Nanobody mutants against a DUF6888 domain-containing protein from Cyanophyceae

Target sequence: MTNSEEQGANYSYEKYTAQLLTCFSLTYWATKMYLPVNVVRVDERTGQVFFLAGEETAILINRNGLWRLL

Starting nanobody (VHH), numbered sequentially along the chain: QLQLVESGGGLVQPGGSLRLSCEASGFTFSEYNMAWYRQAPGKQRELVAFIDDGGFTLYADSVKGRFTISRDNAKNTVYLQMNSLRPEDTAIYYCAKPDRDKSGKRKVYWGKGTPVTVSS

A model of the two together, with the target as the first chain:
């Protein structure tokens, strides 16, 4: 993997835009549910984001920004 | 005394529609956020849809485009319009009011639930 722009779509922040929007929506939701956002973690191997609100609301955010409860 | 009473559940064929209602009493409804959760047999209760006091909404991706949460503050009621129902939507649906108790600790108040069955 290089700093070269020819691979840029996979490493630019634009390919993460859907995940960023989902993260913000879930954060706003968690705030309104009185839940702390305890974990937001990116798995660079899979591109998924793990999002934990409170102790029990575990969410996985796929590369396309779709999310599901675990 | 706080009450959340769901209604509108039932048996429906795949592709059908149902509208759930949750009538709230015992608090100033317009000041609170509301949610619908569901629980299928053998599964954990999961978020379906959320609406805040200002009309912001969030949907589980499994229902997005098919379900619509709304509220009528004059009637102290939150709704879930469920279209294009699938067998996977079969569950008990619960109205939820996120809040804090007297000591300031987080507490969610739940209705009794209304069952929805989607099958041929």
């Amino acid at each position: 993997m290089t700093n070269s722009e020819e691979q840029g779509a996979n490493y630019s922040y634009e390919k993460y835009t859907a995940q960023l929007l989902t993260c913000f929506s879930l954060t706003y939701w968690a705030t309104k549910m009185y839940l702390p956002v305890n974990v937001v973690r990116v798995d660079e191997r899979t591109g998924q984001v793990f999002f934990l609100a409170g102790e029990e609301t575990a969410i996985l955010i796929n590369r396309n920004g779709l999310w599901r409860l675990l | 005394q706080l009450q959340l009473v769901e209604s509108g559940g039932g048996l429906v064929q795949p592709g059908g529609s149902l509208r759930l209602s949750c009538e709230a009493s015992g608090f100033t409804f317009s000041e609170y956020n509301m949610a619908w959760y569901r629980q299928a047999p053998g599964k954990q209760r999961e978020l379906v849809a959320f609406i805040d006091d200002g009309g912001f909404t969030l949907y589980a991706d499994s229902v997005k485009g098919r379900f619509t949460i709304s509220r009528d503050n004059a009637k102290n009621t939150v709704y879930l319009q469920m279209n294009s129902l699938r067998p996977e939507d079969t569950a008990i649906y619960y109205c939820a009011k996120p809040d804090r108790d007297k000591s300031g600790k987080r507490k969610v108040y739940w209705g009794k639930g209304t069952p929805v069955t989607v099958s041929s």

Nothing was assayed: all structures and effects on binding were computed predictions.

1. Asn33→Ile/Ser103→Arg. Predicted binding suffered. In the starting binder, Asn33 of CDR1 hydrogen-bonded to the backbone of target Lys32, while Ser103 of CDR3 had no stable partner. An isoleucine side chain cannot form that bond, which may have mattered in this background, but the mutant could not be placed reliably on the target.

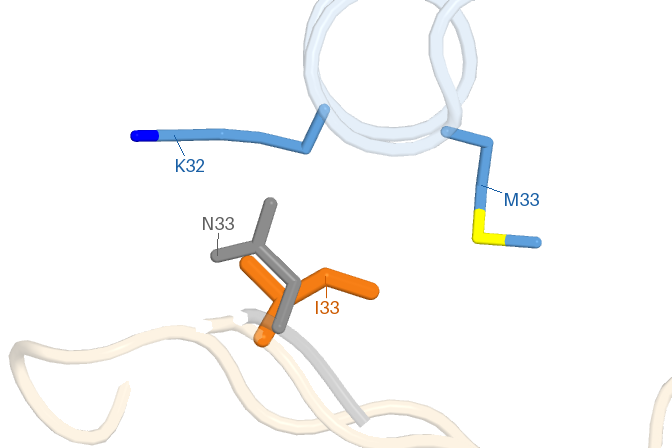
Asn33→Ile beside target Lys32 and Met33, with the old side chain gray, the new one orange and target residues blue. These views use one predicted model apiece and draw its polar contacts as dashes; a bond that most other predictions lack is treated as absent in the text.

2. Gly54→Asp/Phe56→Ile/Asp99→Ser/Ser103→Tyr. The prediction classed this mutant as affinity-neutral, and it was not kept. In CDR2, Phe56 had rested against target Ser25 and Tyr28. Isoleucine retained the Tyr28 contact, suggesting that a smaller hydrophobic side chain could serve here. Binder position 99 still only grazed target Tyr34, and positions 54 and 103 remained unengaged.

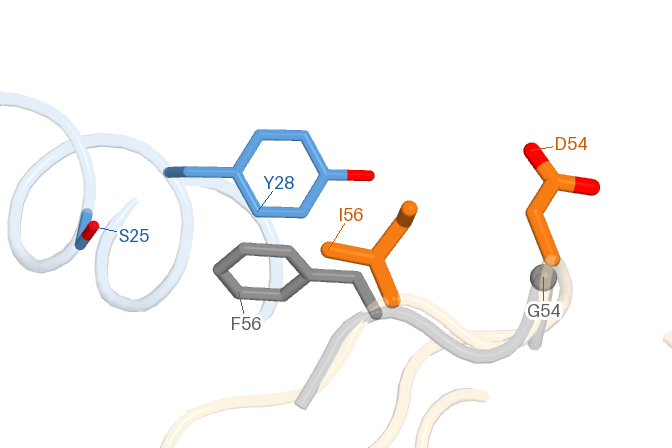
Phe56→Ile and Gly54→Asp with target Ser25 and Tyr28.

3. Phe29→Tyr/Arg100→Gln. In terms of predicted binding, this was an improvement, and it became the parent sequence. Neither ring at CDR1 position 29 held a lasting contact with the target, and glutamine in CDR3 lay against target Tyr34 as arginine had. These contacts did not explain the gain, and neither mutation could be credited alone.

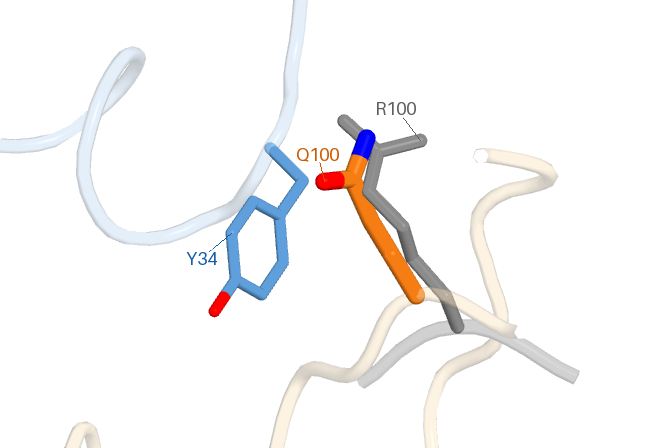
Arg100→Gln next to target Tyr34.

4. Phe56→Asp/Pro98→Ile/Gln100→Arg/Ser103→Tyr. These mutations were expected to compromise binding. The parent's Phe56 covered target Ser25, Tyr28 and Trp29, whereas aspartate reached only Trp29. In CDR3, Ile98 kept proline's contact with target Met33 but not with Tyr34. Reduced packing on the target's aromatic rings was a plausible cause.

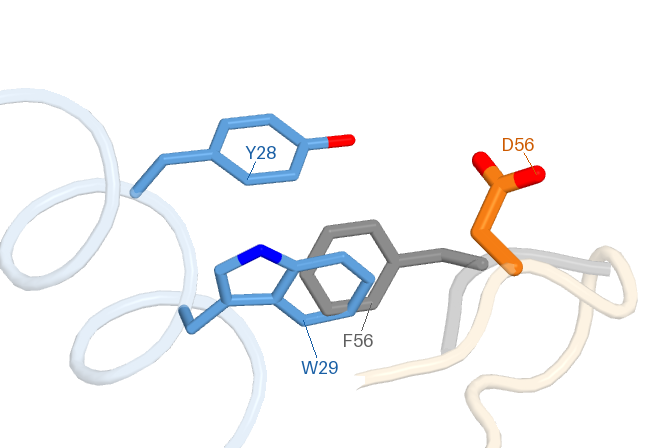
Phe56→Asp with target Tyr28 and Trp29, the old binder superimposed on the new pose.

5. Asp52→Tyr/Phe56→Gln. Modelled binding suffered badly. Asp52 of CDR2 had formed a hydrogen bond to target Tyr28 and a salt bridge with target Lys32. Tyrosine replaced these with packing along the target helix and bonds to its backbone at Ser25 and Trp29, while the binder's Gln56 fell out of contact. The new interactions apparently could not make up for those lost.

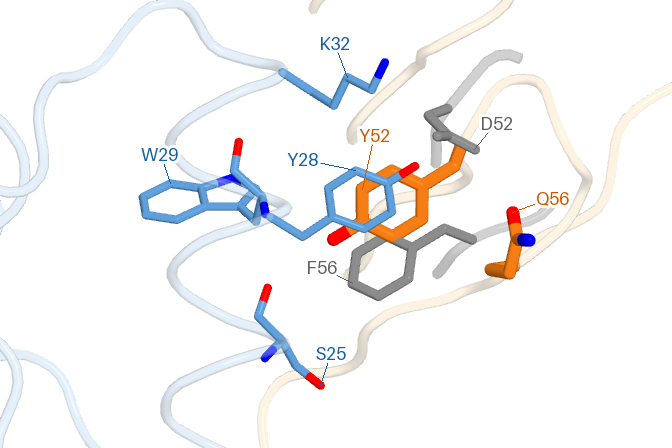
Asp52→Tyr/Phe56→Gln with target Ser25, Tyr28, Trp29 and Lys32.

6. Phe56→Ser/Pro98→Ile/Asp99→Ser/Gln100→Arg. This mutant was computed to be strongly affinity-reducing. Ser56 touched only Trp29 of the target, and Ile98 again missed target Tyr34, while binder positions 99 and 100 kept their contacts. As in mutant 4, framework Tyr37 left target Met33 and framework Leu47 moved onto it from target Trp29, suggesting a shift in the hydrophobic packing.

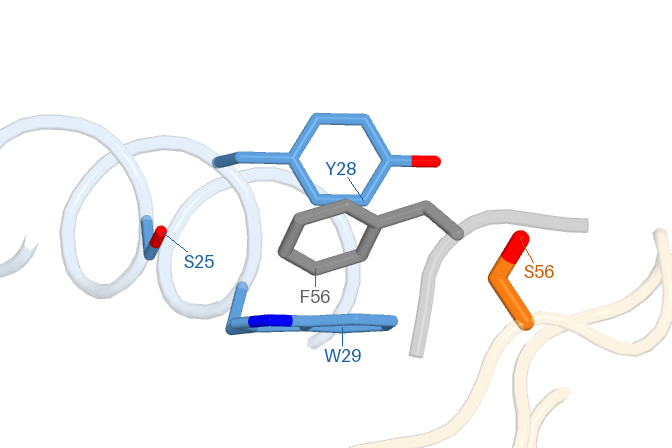
Phe56→Ser with target Ser25, Tyr28 and Trp29.

7. Phe56→Glu/Gln100→Arg. For predicted binding, this was a large step backward from the parent sequence. Glutamate kept target Tyr28 but lost Ser25 and Trp29, and Arg100 merely brushed target Tyr34. A carboxylate probably made a poor cover for this largely aromatic surface, although the reversion at position 100 may also have contributed.

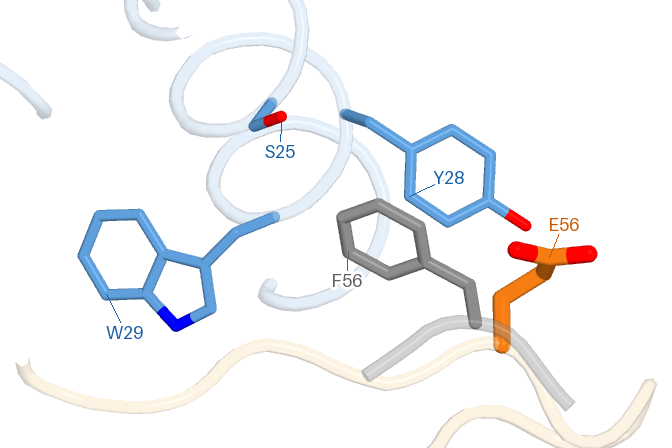
Phe56→Glu with target Ser25, Tyr28 and Trp29.

8. Asn33→Met/Phe50→Pro. Binding was expected to be severely compromised. Phe50 of CDR2 had spanned target Trp29, Lys32 and Met33, of which proline reached only Trp29. The new methionine spread over that patch but lacked asparagine's hydrogen bond, and binder Asp52 lost its salt bridge. Besides removing a broad ring, proline may have distorted the binder's strand.

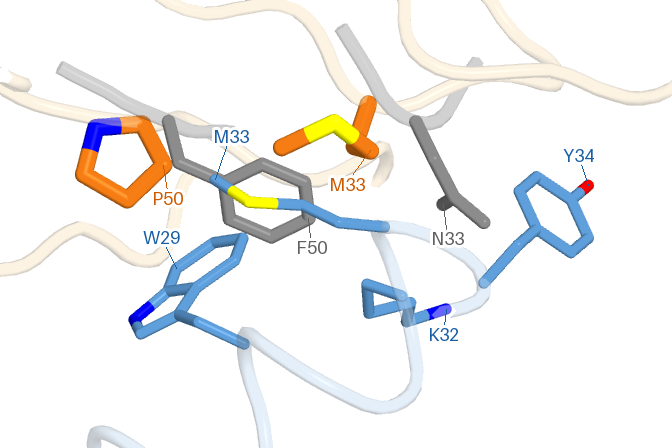
Asn33→Met/Phe50→Pro with target Trp29, Lys32, Met33 and Tyr34.

9. Phe50→Leu/Asp99→Val. Predicted binding fell sharply. Leucine held target Trp29 and Met33 but not Lys32, and Val99 stayed at the fringe of target Tyr34. Binder Asn33 and Arg106 also lost their hydrogen bonds to the target backbone. Position 50 seemed to need the reach of a ring as well as hydrophobicity, though its effect was not isolated.

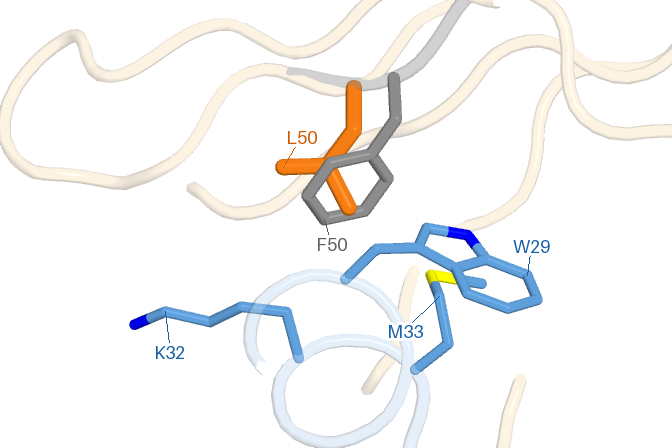
Phe50→Leu with target Trp29, Lys32 and Met33.

10. Asn33→Ile/Asp52→Ser/Gly54→Asp/Ser103→Arg. Predicted to be affinity-enhancing, this mutant became the parent sequence. Ser52 and Asp54 both hydrogen-bonded to target Tyr28, and Ile33 leaned on target Lys32, while Arg103 found no partner. In the framework, Tyr37 gained a hydrogen bond to target Trp29, and Gln44 reached target Leu69. These gains appeared to outweigh the loss of the salt bridge from binder position 52 and the bonds from positions 33 and 106 to the target backbone. Since Asn33→Ile/Ser103→Arg had fared worse in mutant 1, its effect probably depended on the surrounding sequence, perhaps the altered CDR2.

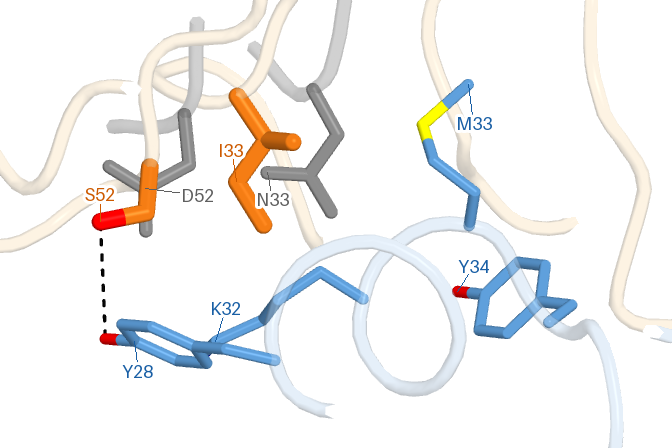
Asp52→Ser and Asn33→Ile with target Tyr28, Lys32, Met33 and Tyr34.

11. Phe50→Val/Ser52→Phe. In modelled binding, this was a major setback. No dependable pose emerged, so only the parent's contacts offered clues. Valine was probably too short to span target Trp29, Lys32 and Met33, and phenylalanine lacked the hydroxyl with which Ser52 had bonded to target Tyr28.

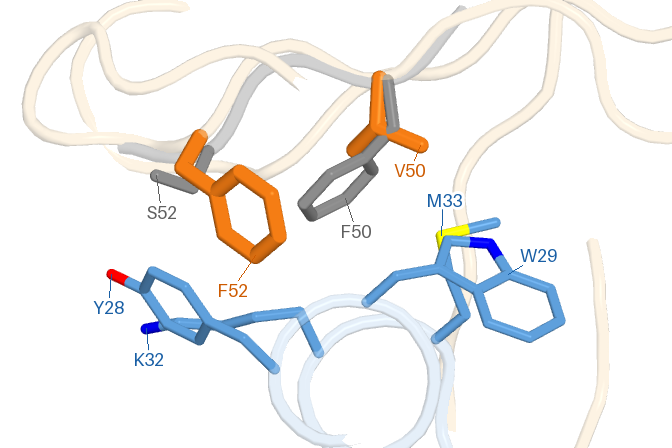
Phe50→Val/Ser52→Phe overlaid on the parent's pose, with target Tyr28, Trp29, Lys32 and Met33.

12. Asp54→Gly/Pro98→Leu. This pair was expected to weaken binding greatly, and the mutant's position on the target was uncertain. Glycine removed the side chain that had bonded to target Tyr28. Leucine replaced a compact, rigid ring seated against target Met33 and Tyr34, possibly changing the shape of CDR3.

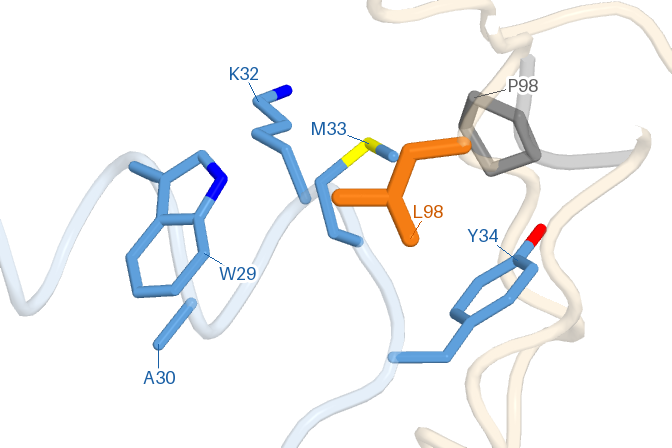
Pro98→Leu overlaid on the parent's pose, near target Trp29, Lys32, Met33 and Tyr34.

13. Phe56→Asp/Pro98→Ile. Computed binding suffered heavily, and there was no trustworthy pose to inspect. In the parent, Phe56 met target Ser25 and Tyr28, and Pro98 met target Met33 and Tyr34. By analogy with mutant 4, packing on both target tyrosines may have been lost.

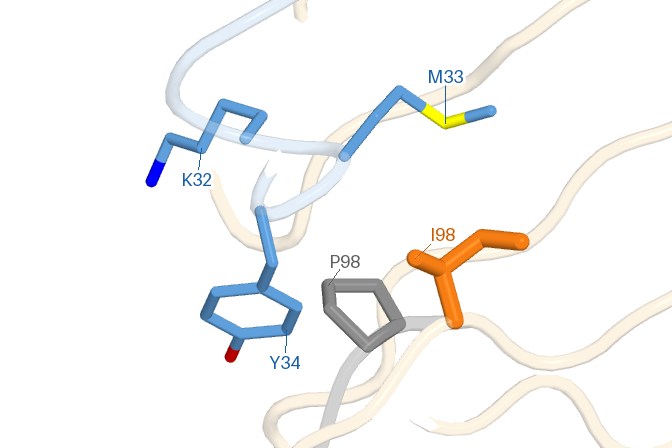
Pro98→Ile with target Lys32, Met33 and Tyr34.

14. Ile33→Asn/Ser52→Asp/Pro98→Val/Lys107→Tyr. The prediction classed this mutant as strongly affinity-reducing. The reversions restored the hydrogen bond and salt bridge to target Lys32, but binder Tyr37 lost its bond to target Trp29, and binder Gln44 let go of target Leu69 and Leu70. Val98 kept proline's partners, while Tyr107 in CDR3 lost lysine's faint contact with target Tyr34. The framework contacts may have been worth more than the recovered ones.

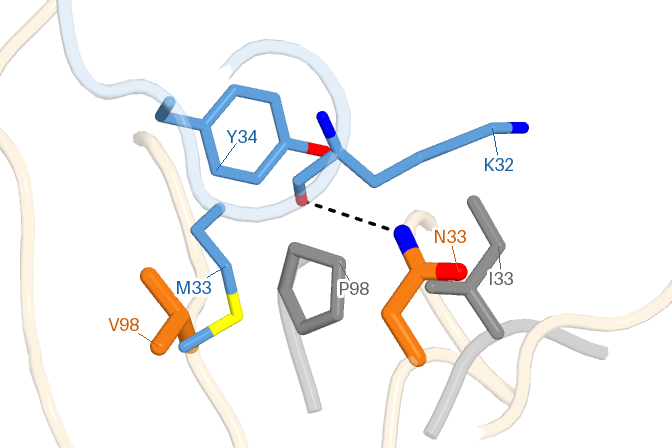
Pro98→Val and Ile33→Asn with target Lys32, Met33 and Tyr34.

15. Ile33→Leu/Asp54→Gly. Predicted binding fell far below that of the parent sequence. Leucine still lay against target Lys32, but the bond from position 54 to target Tyr28 vanished, as did the salt bridge between binder Asp53 and target Lys32. Together with mutant 12, this suggested that Asp54 helped hold CDR2 in place in this parent, although leucine's different shape could also have mattered.

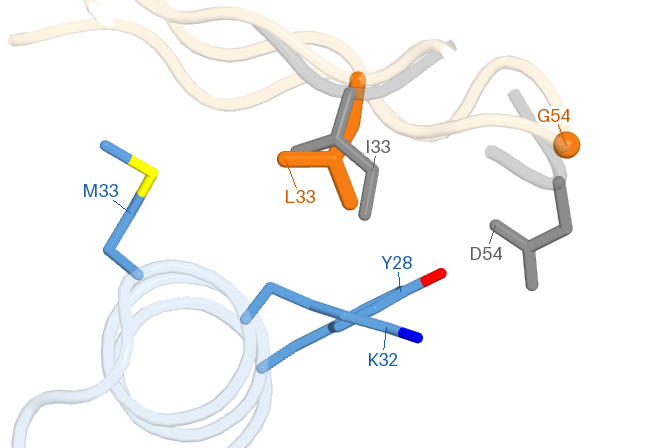
Ile33→Leu/Asp54→Gly with target Tyr28, Lys32 and Met33.

16. Asp54→Trp/Arg106→Leu. Binding was expected to be badly compromised, and the complex could not be modelled with confidence. Bulky tryptophan probably could not reproduce aspartate's bond to target Tyr28, and leucine may have been too short to reach target Tyr34 from CDR3 as arginine had.

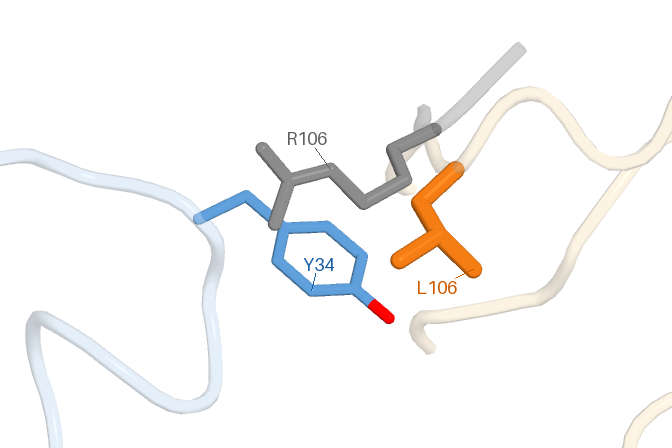
Arg106→Leu with target Tyr34.

17. Phe50→Ile/Pro98→Trp. Predicted binding dropped steeply, with no reliable placement of the binder. Both original residues had pressed against target Met33. Losing the flat ring at position 50, crowding the interface at position 98, or both could have spoiled that fit.

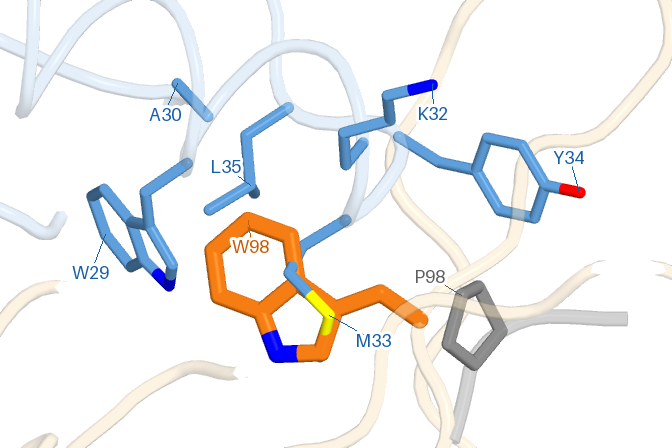
Pro98→Trp overlaid on the parent's pose, near target Trp29, Lys32, Met33 and Tyr34.

18. Met34→Val/Asp101→Ser. This mutant was computed to be affinity-enhancing and was kept. Neither CDR1 position 34 nor CDR3 position 101 engaged the target steadily before or after, but framework Ala60 gained a contact with target Trp67. The benefit was presumably indirect, and the contacts did not reveal which mutation produced it.

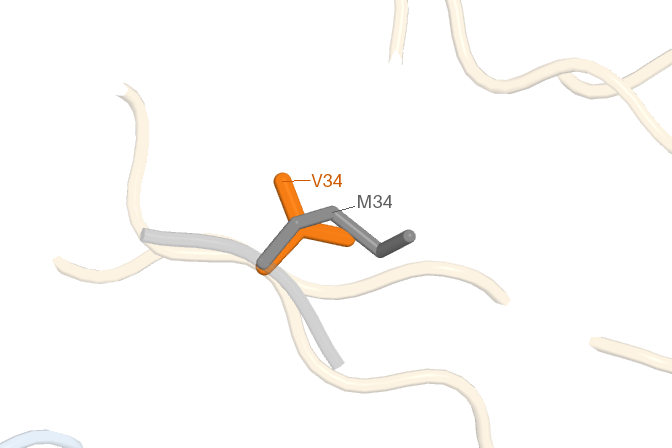
Met34→Val in the binder, with no target residue near enough to be drawn.

Mutant 18 was the best design overall, with a confidently modelled interface and far better predicted binding than the start. It carried Phe29→Tyr/Asn33→Ile/Met34→Val/Asp52→Ser/Gly54→Asp/Arg100→Gln/Asp101→Ser/Ser103→Arg.

Final sequence: QLQLVESGGGLVQPGGSLRLSCEASGFTYSEYIVAWYRQAPGKQRELVAFISDDGFTLYADSVKGRFTISRDNAKNTVYLQMNSLRPEDTAIYYCAKPDQSKRGKRKVYWGKGTPVTVSS

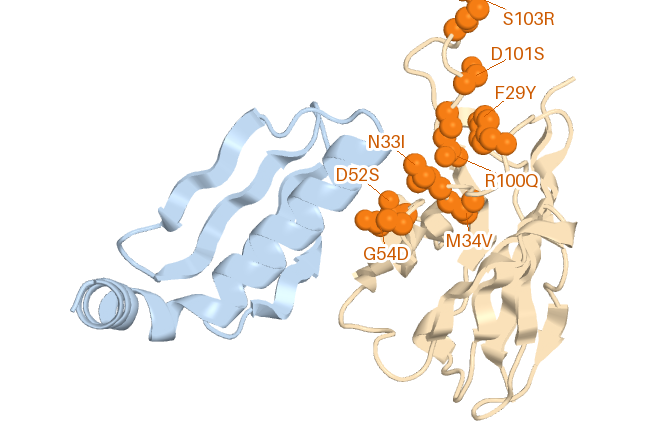
The final complex, with the target pale blue, the binder pale orange and side chains that differ from the start as orange spheres.

The predictions favored a binder that covered the target's helical face at Ser25, Tyr28, Trp29, Lys32 and Met33, along with the adjoining Tyr34. On the binder, this meant an aromatic ring at position 50, a hydrophobic side chain at 56 (phenylalanine, with isoleucine tolerated in one combination) and compact proline at 98. At the polar edge, Ser52 and Asp54 were favored beside target Tyr28, in combination with Ile33 and the unchanged Asp53 against target Lys32. Binder Tyr37, Leu47 and Leu58 surrounded target Trp29, while framework Gln44, Ala60 and Asp61 extended the interface to the target stretch from Leu66 to Leu70. Those supporting positions were never varied.

The predictions disfavored mutants with non-aromatic residues at position 50, aromatic ones at 52, polar or acidic ones at 56, any tested replacement of Pro98, or removal of Asp54 once Ser52 was present. Because every mutant combined mutations, these preferences were inferred from recurring patterns rather than from isolated changes.